# Minibinder variants against a Treponema hemerythrin-like protein

Our target was a hemerythrin-like metal-binding domain-containing protein from Treponema.

Target sequence: MAEETKDTGEVNTGWVCWDKKLELGIPRIDSQHRKLVAMCNELHEALINRQKRSKGEWLVTVGDVLRQAVNYTQTHFADEEKLMKACGFSGYEAHKQRHKEFVHTITQVLIGFDEMTLTLGFDFADYLRDWILSHIAYEDKQYCPVMRSFYHALQEYSRRQHEASNTAMEPTQ

Starting binder: QIDFENLTKSEARRIVREAIRMAREDPGSPDGRTILSFAARFSVDELADVLLILFGMDPEKADQ

Structure prediction before any mutation:
């Protein structure tokens, strides 16, 4: 039985598929990345189903997805820049500039949103997908080993602090 | 075991401050050197933010 079809979930059948290989192992960042991928799919779904809604309902749906994307990218970029700075990542300034350009692009789409057409929507969805996948797939893995060392040290000292606190907090009086 | 998944910023600051204090008492250990290397470059607030990123929940799930 050939169960290697695309609907097995390794490469998802959605427009933008989450692949476990995209995971960095940083739960907050991974959650933000999954949310951005889900928004790409929500945007695309709204575009392909344009005729199932009134124009007003469609614009509300697309606008909500775009506003959520702005919120997540601003938080996500701030988190990533802190991690990259902590790692001494040599590409930090270039990456930060790419972040600024991306936020600017989304913000300009939101400012002009009243004139959103189906063609402009698909063009933007393609831009969003390509940017997010390139960003997730290649740039974020360089800081993981240094952050893992910091994580380990903090967990160890928190465990030792907890033990020391329990010992100091058990007086014989 | 400390459960880091629901940390507040205040709890993260406390964890970082205590880790720095303990690392200064044991600076030769690998964990001590790691903590002190970060503390030489970043403030407690910055390190607390890094801790929250490494362990924290998606900000959208936390109360604003």
């Amino acid at each position: 039985m050939a169960e290697e079809t695309k609907d097995t979930g390794e490469v998802n059948t959605g427009w933008v598929c989450w692949d476990k290989k995209l995971e960095l192992g940083i739960p907050r960042i991974d959650s933000q990345h999954r949310k951005l991928v889900a928004m790409c799919n929500e945007l695309h779904e709204a575009l392909i189903n344009r005729q199932k809604r009134s124009k007003g309902e469609w614009l509300v749906t697309v606008g909500d997805v775009l506003r959520q994307a702005v919120n997540y990218t601003q938080t996500h970029f701030a988190d990533e820049e802190k991690l990259m700075k902590a790692c001494g990542f040599s590409g930090y300034e270039a990456h930060k500039q790419r972040h600024k350009e991306f936020v600017h692009t989304i913000t300009q789409v939101l400012i002009g949103f009243d004139e959103m057409t189906l063609t402009l929507g698909f063009d933007f969805a393609d831009y969003l997908r390509d940017w997010i996948l390139s960003h997730i797939a290649y740039e974020d893995k360089q800081y993981c080993p240094v952050m893992r060392s910091f994580y380990h040290a903090l967990q160890e000292y928190s465990r030792r602090q907890h033990e020391a606190s329990n010992t100091a907090m058990e007086p014989t009086q | 075991q400390i459960d880091f998944e629901n940390l507040t910023k205040s709890e993260a600051r406390r964890i970082v401050r205590e880790a720095i204090r303990m690392a200064r008492e044991d600076p030769g250990s690998p964990d001590g050197r790691t903590i002190l290397s970060f503390a030489a470059r970043f403030s407690v607030d910055e390190l607390a933010d890094v801790l929250l990123i490494l362990f924290g929940m998606d900000p959208e799930k936390a109360d604003q």

Every structure and every effect on binding described here was computed, not measured in an experiment.

1. The binder bearing M22H and S29V was predicted to underperform its parent, the starting design. Met22, on the binder's first helix, had rested against target Tyr157, Arg160 and Gln161, while binder loop residue Ser29 had hydrogen-bonded to that same tyrosine. Valine has no hydroxyl, and histidine is more polar and less pliable than methionine. Either might have mattered, but the candidate could not be placed reliably on the target. The parent stayed.

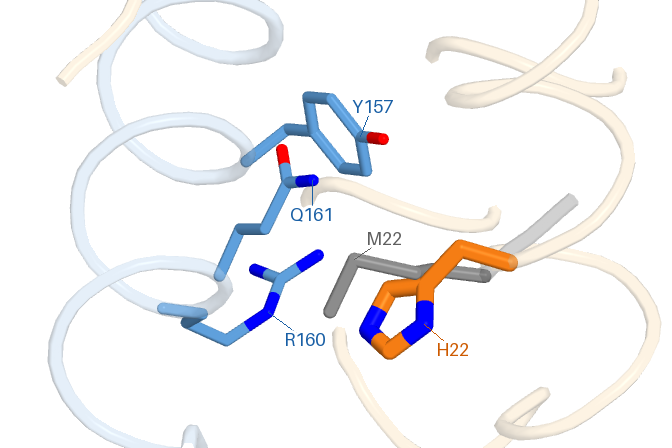
M22H beside target Tyr157, Arg160 and Gln161, with the old side chain gray, the new one orange and target residues blue. Only one of the repeated predictions is pictured each time, with dashes for its possible hydrogen bonds; the text follows the consensus of the predictions, so the two can differ.

2. The predicted consequence of F55G was strengthened binding. Phe55, just past the binder's third helix, had lain against target Tyr151 and Gln155, whereas glycine only grazed the tyrosine. Binder Phe4 now reached target Tyr151 and Leu154, and binder Ile2 gained a backbone hydrogen bond to target Gln155, although binder Ser29 lost its hydrogen bond. Removing the ring may have let the binder's N-terminus settle in. This candidate became the parent.

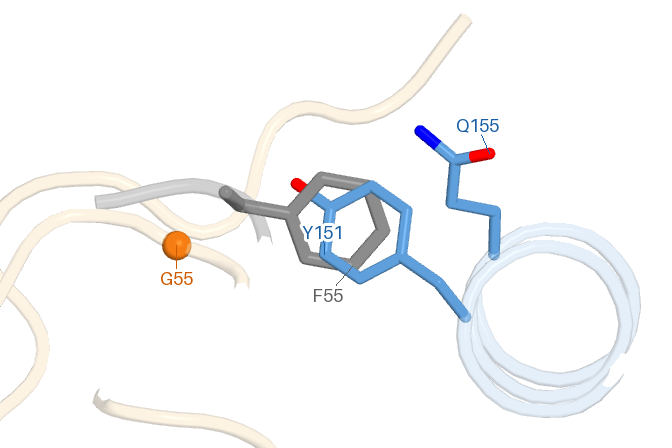
F55G with target Tyr151 and Gln155.

3. Together, D26L and L54F severely compromised predicted affinity. Leu54, on the binder's third helix, had nestled among target Ile26, Leu83, Met147, Phe150 and Tyr151, while binder loop residue Asp26 had only brushed target Tyr157 and Arg160. Crowding of that hydrophobic patch was a plausible cause, but no trustworthy complex emerged, and this pair alone could not separate the two effects. Neither mutation was kept.

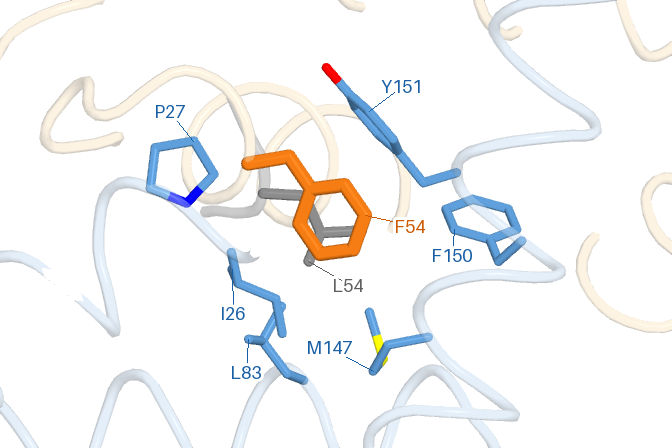
L54F among target Ile26, Pro27, Leu83, Met147, Phe150 and Tyr151.

4. For I53E with G56Q, binding was expected to fall sharply. On the binder's third helix, Ile53 had contacted target Asp79, Lys82 and Leu83, and glutamate retained only the leucine. An acid near target Asp79, in place of a nonpolar group, was probably unfavorable. Binder loop residue Gln56 merely skimmed target Pro27 and Arg28, though losing glycine's flexibility could also have hurt. Both mutations were dropped.

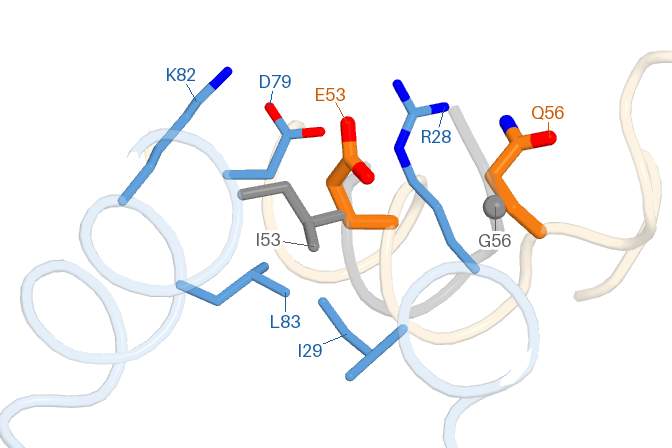
I53E and G56Q with target Arg28, Ile29, Asp79, Lys82 and Leu83.

5. D31G, F38Y, L54F and D58S made a much looser binder than the parent, according to the prediction. On the binder's second helix, Asp31 had met target Ala153, Glu156 and Tyr157, and Phe38 had covered target Ala86, Val146, Met147 and Phe150. Binder loop residue Asp58 had touched target Arg28. Without a dependable structure the cause remained open, although the recurrence of L54F was suggestive. The parent was retained.

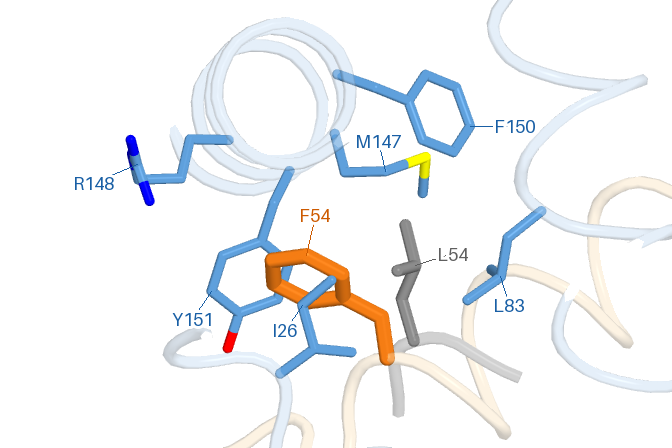
L54F with target Ile26, Leu83, Met147, Arg148, Phe150 and Tyr151.

6. The binder bearing F4W and I53Y was predicted to perform like the parent. In the binder's N-terminal loop, Trp4 kept the packing against target Tyr151, Leu154, Gln155 and Ser158 but lost a backbone hydrogen bond, and nearby Ile2 lost contacts too. Binder Tyr53 left target Lys82, reached Arg28 and Ile29, and hydrogen-bonded to Gln32. Gains and losses may have cancelled, and neither mutation went forward.

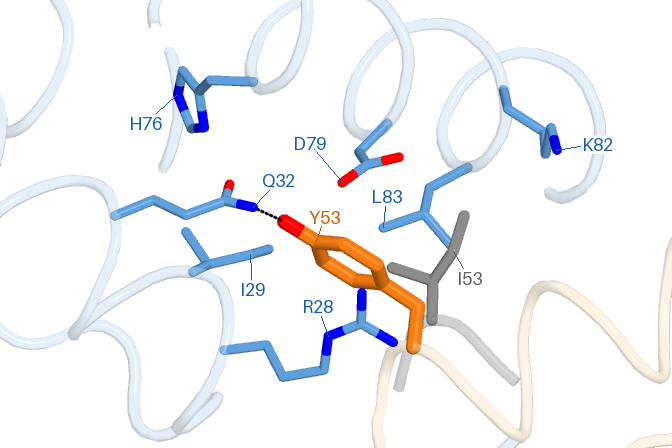
I53Y with target Arg28, Ile29, Gln32, His76, Asp79, Lys82 and Leu83.

7. The computed consequence of L54F alone was weakened binding. Phenylalanine still touched target Ile26 and Tyr151 but gave up the leucine's contacts with target Leu83, Met147 and Phe150. The larger side chain thus reached less of the patch, suggesting that shape mattered here as well as hydrophobicity. This mutation probably contributed in candidates 3 and 5, whose losses were larger. Leucine stayed.

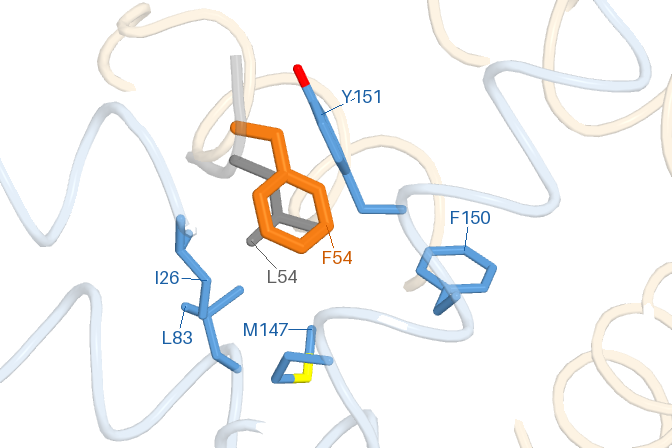
L54F against target Ile26, Leu83, Met147, Phe150 and Tyr151.

8. The mutations M22K, A23V, L47D and L51Y greatly compromised modelled affinity. Binder Met22 and Ala23 had both leaned on target Tyr157. On the binder's third helix, Leu47 had met target Phe150, and Leu51 target Tyr151 and Leu154. Burying an aspartate against a nonpolar ring is usually costly, but the candidate's placement was too uncertain to blame any one change. All were discarded.

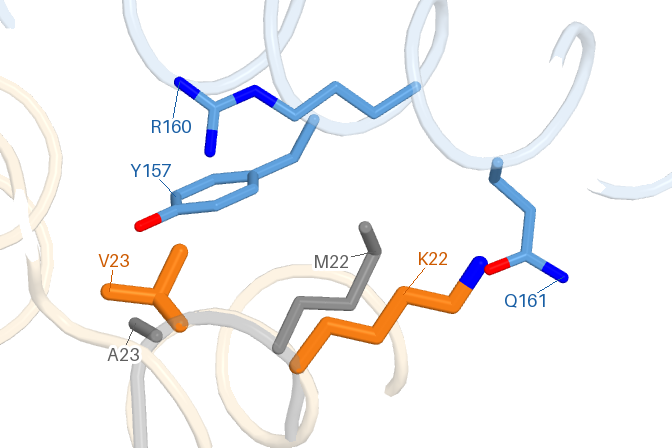
M22K and A23V, with the variant laid onto the parent's pose, beside target Tyr157, Arg160 and Gln161.

9. For R21G with D31S, binding was expected to hold. Arg21, on the binder's first helix, had scarcely reached target Gln161, and glycine made no lasting contact. Binder Ser31 kept the aspartate's packing against target Ala153 and Tyr157, losing only Glu156. Neither original side chain seemed essential in this setting, and the parent remained unchanged.

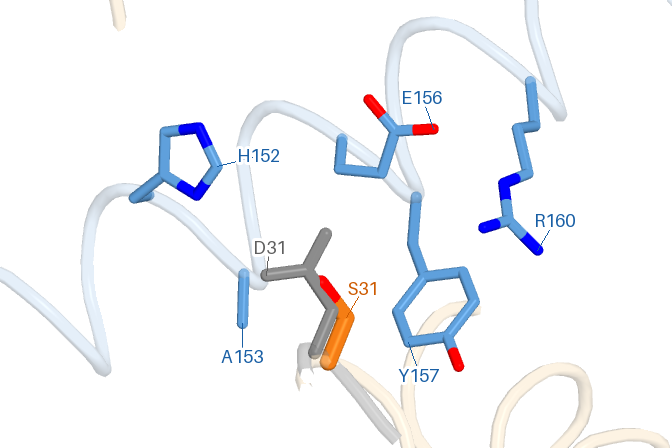
D31S with target His152, Ala153, Glu156, Tyr157 and Arg160.

10. L47F and V50M gave what was predicted to be a looser binder than the parent. On the binder's third helix, Phe47 met target Phe150 just as leucine had, while Met50 traded target Leu83 for Ala86. Binder Ile35 lost its own contact with target Phe150, so extra bulk may have disturbed the packing around that ring, despite some gains elsewhere. The pair was set aside.

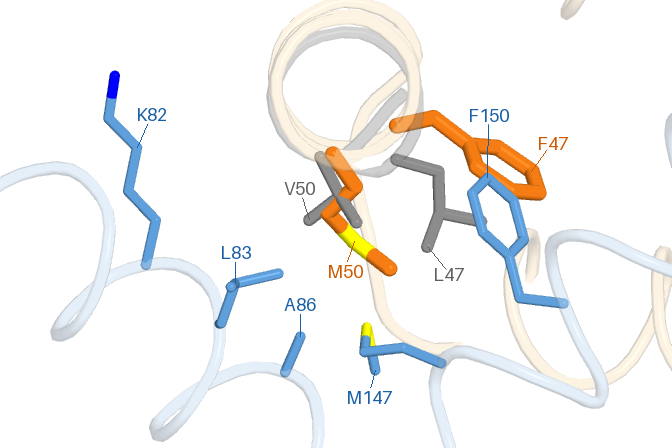
V50M and L47F with target Lys82, Leu83, Ala86, Met147 and Phe150.

11. The binder bearing D3G, A19I, D49V and L54S underperformed the parent by a wide predicted margin. Binder Asp3 and Asp49 had been peripheral, whereas Ala19, on the first helix, had sat against target Tyr157. A small, polar serine would poorly fill the hydrophobic site of binder Leu54, and isoleucine might crowd the target tyrosine. These remained guesses, since no convincing bound arrangement was found. Nothing was carried forward.

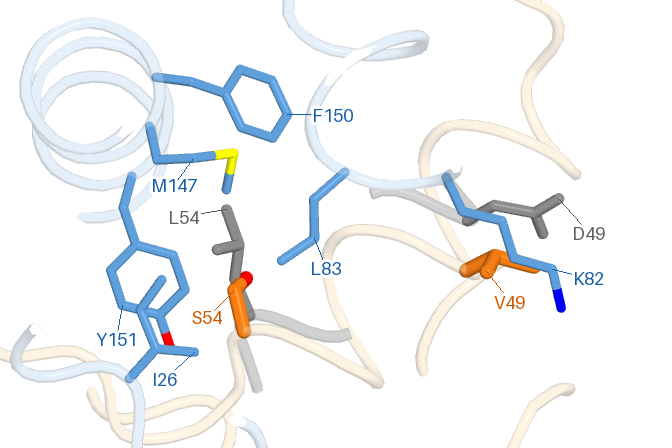
L54S and D49V with target Ile26, Lys82, Leu83, Met147, Phe150 and Tyr151.

12. The modelled consequence of E46F was stronger binding. Glu46, on the binder's third helix, had made only glancing contact with target Lys85. Phenylalanine spread across target Lys82, Lys85 and Ala86. Lysines might seem to call for an acidic partner, but their long hydrocarbon stems, together with the alanine, probably offered the ring a nonpolar shelf. This candidate became the parent.

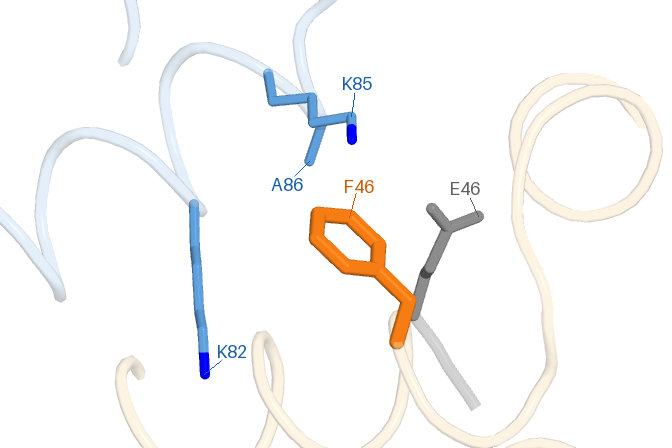
E46F beside target Lys82, Lys85 and Ala86.

13. The Q1N mutation spared predicted affinity for the target. Gln1, at the binder's very tip, had only brushed target Arg159, and the shorter asparagine had no persistent partner. There was apparently little to lose at this position, and the parent kept its glutamine.

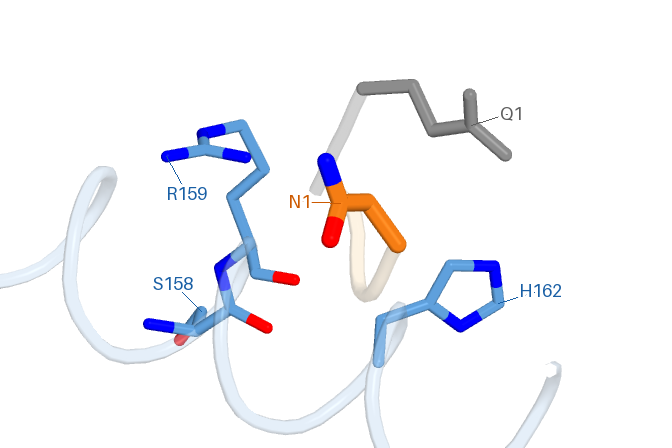
Q1N, with the parent laid onto the new pose, near target Ser158, Arg159 and His162.

14. For F38W, the model expected binding to stay about level. Tryptophan on the binder's second helix preserved the contacts with target Val146, Met147 and Phe150 but not Ala86. Neighboring binder residues Thr34 and Ile35 lost some packing, while contacts appeared elsewhere. The site seemed to accept a larger aromatic without rewarding it, and phenylalanine stayed.

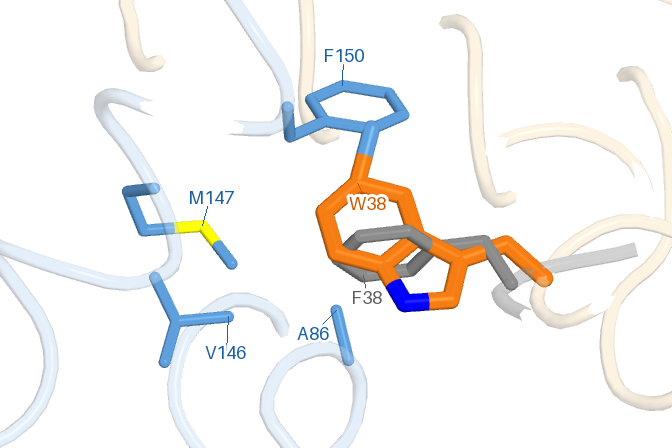
F38W with target Ala86, Val146, Met147 and Phe150.

15. F38Y and F46K were predicted to make a far looser binder than the parent. Binder Tyr38 and Lys46 formed hydrogen bonds to the target backbone, at Val146 and Ala86 respectively. However, the ring's packing against target Lys82 and Lys85 disappeared, as did the salt bridge from binder Asp49 to target Lys82. A positive charge near those lysines may have added to the cost, though the tyrosine could have shared the blame. Both mutations were dropped.

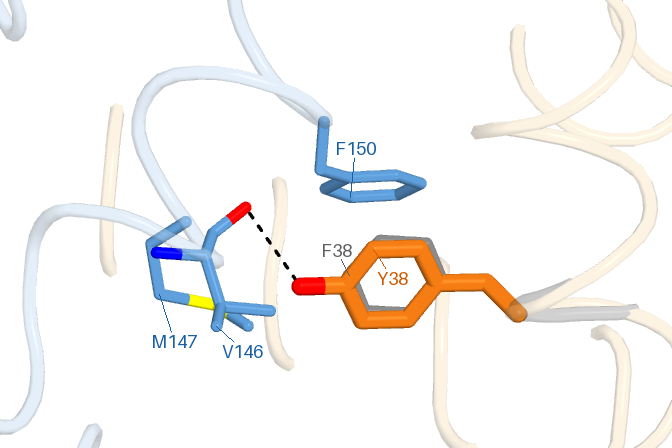
F38Y, with the parent laid onto the new pose, beside target Val146, Met147 and Phe150.

16. The binder bearing D3T, D26E, D31H and D49Y was computed to outperform the parent. Binder Glu26 kept the salt bridge to target Arg160 and, perhaps through its longer reach, added packing and a hydrogen bond with target Tyr157. Binder His31 exchanged a hydrogen bond to target His152 for packing, and also touched Ala153, Glu156 and Tyr157. Binder Tyr49 lay against target Lys82, replacing a salt bridge, and hydrogen-bonded to target Asp79. Binder Thr3, like the aspartate, had no regular partner. No single mutation could be credited, and all entered the new parent.

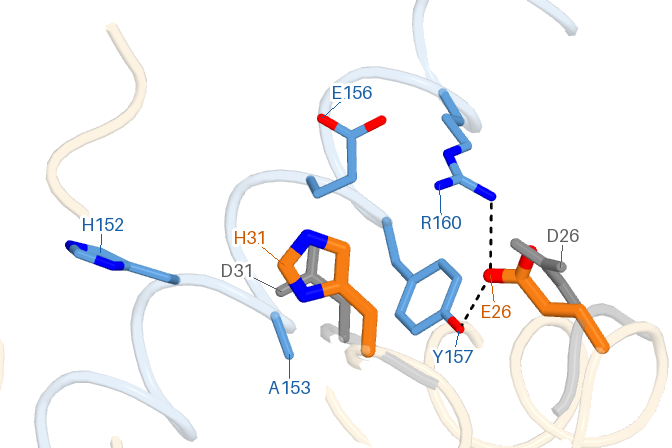
D31H and D26E with target His152, Ala153, Glu156, Tyr157 and Arg160.

17. The predicted consequence of G32Y, T34Q, F46T and P59T was greatly weakened binding. On the binder's second helix, Tyr32 lost glycine's backbone hydrogen bond to target Tyr157, and Gln34 gave up close packing with target Ser149 and Ala153. Binder Glu26 also lost target Tyr157, suggesting that bulk had pried this region apart. Binder Thr46 hardly reached target Ala86, while Thr59 in the binder's tail added target Tyr151. With several plausible causes, none could be singled out. The parent stood.

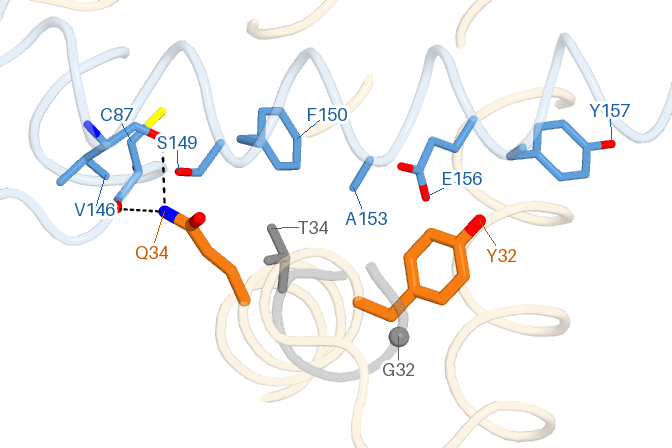
T34Q and G32Y with target Cys87, Val146, Ser149, Phe150, Ala153, Glu156 and Tyr157.

18. The E18D and F42N mutations boosted predicted affinity. Binder loop residue Phe42 had rested on target Lys85 and Ala86. Asparagine stayed against the alanine and hydrogen-bonded to its backbone, while binder Phe38 and Arg41 picked up target Cys87 and Gly88 respectively. Position 18, on the binder's first helix, only grazed target Gln161 before and after. The contacts therefore pointed toward F42N, although it was never tested alone. Both mutations were carried forward.

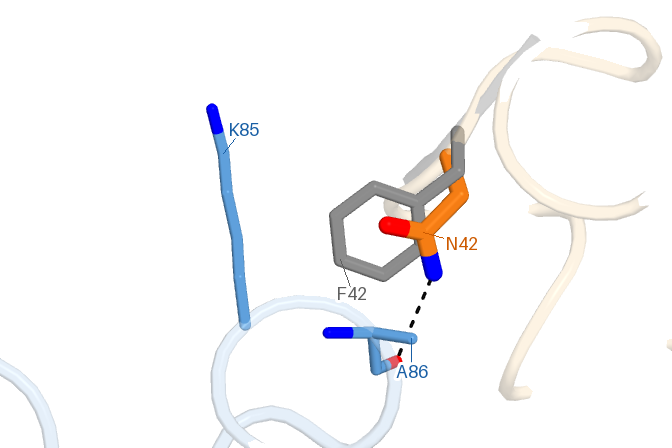
F42N beside target Lys85 and Ala86.

19. For I15M, binding was expected to fall. Both side chains, on the binder's first helix, made only faint contact with target Leu154 and Ser158, so direct contacts did not explain the result. Binder Phe4, Phe46 and Leu51 each lost some packing against the target, which hinted at an indirect shift in fit. Isoleucine was retained.

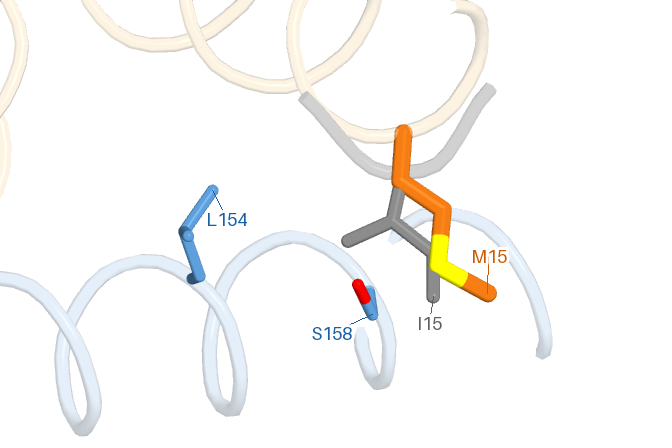
I15M near target Leu154 and Ser158.

The best design overall was candidate 18, predicted to bind far better than the start and with a confidently modelled interface. It carried D3T, E18D, D26E, D31H, F42N, E46F, D49Y and F55G.

Final binder: QITFENLTKSEARRIVRDAIRMAREEPGSPHGRTILSFAARNSVDFLAYVLLILGGMDPEKADQ

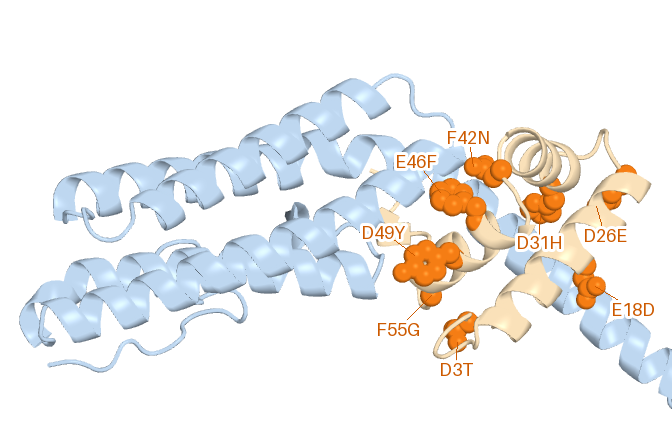
The whole final complex, with the target pale blue, the binder pale orange and side chains that differ from the start as orange spheres.

So what did this target want? The predictions favored a closely fitted hydrophobic center, with binder Ile35, Phe38, Leu47, Leu51 and Leu54 covering the target helix around Met147, Phe150, Tyr151 and Leu154. The preference for leucine over phenylalanine at binder position 54 was shown directly. Next to it, glycine at 55 was favored, apparently leaving room for binder Ile2 and Phe4. Along the target's Asp79 to Ala86 stretch, the favored binder offered an aromatic ring at 46, an uncharged packing residue at 53 and a hydrogen-bonding asparagine at 42.

Around target Tyr157, the predictions favored small binder residues at 19, 23 and 32, methionine at 22, histidine at 31, and a glutamate at 26 that also paired with target Arg160, although this evidence came from grouped mutations. They argued against phenylalanine at binder positions 54 and 55 and methionine at 15. With less certainty, they also disfavored acids at binder positions 47 and 53, extra bulk at 32, 47 and 50, and giving up the ring at 46 for lysine or threonine.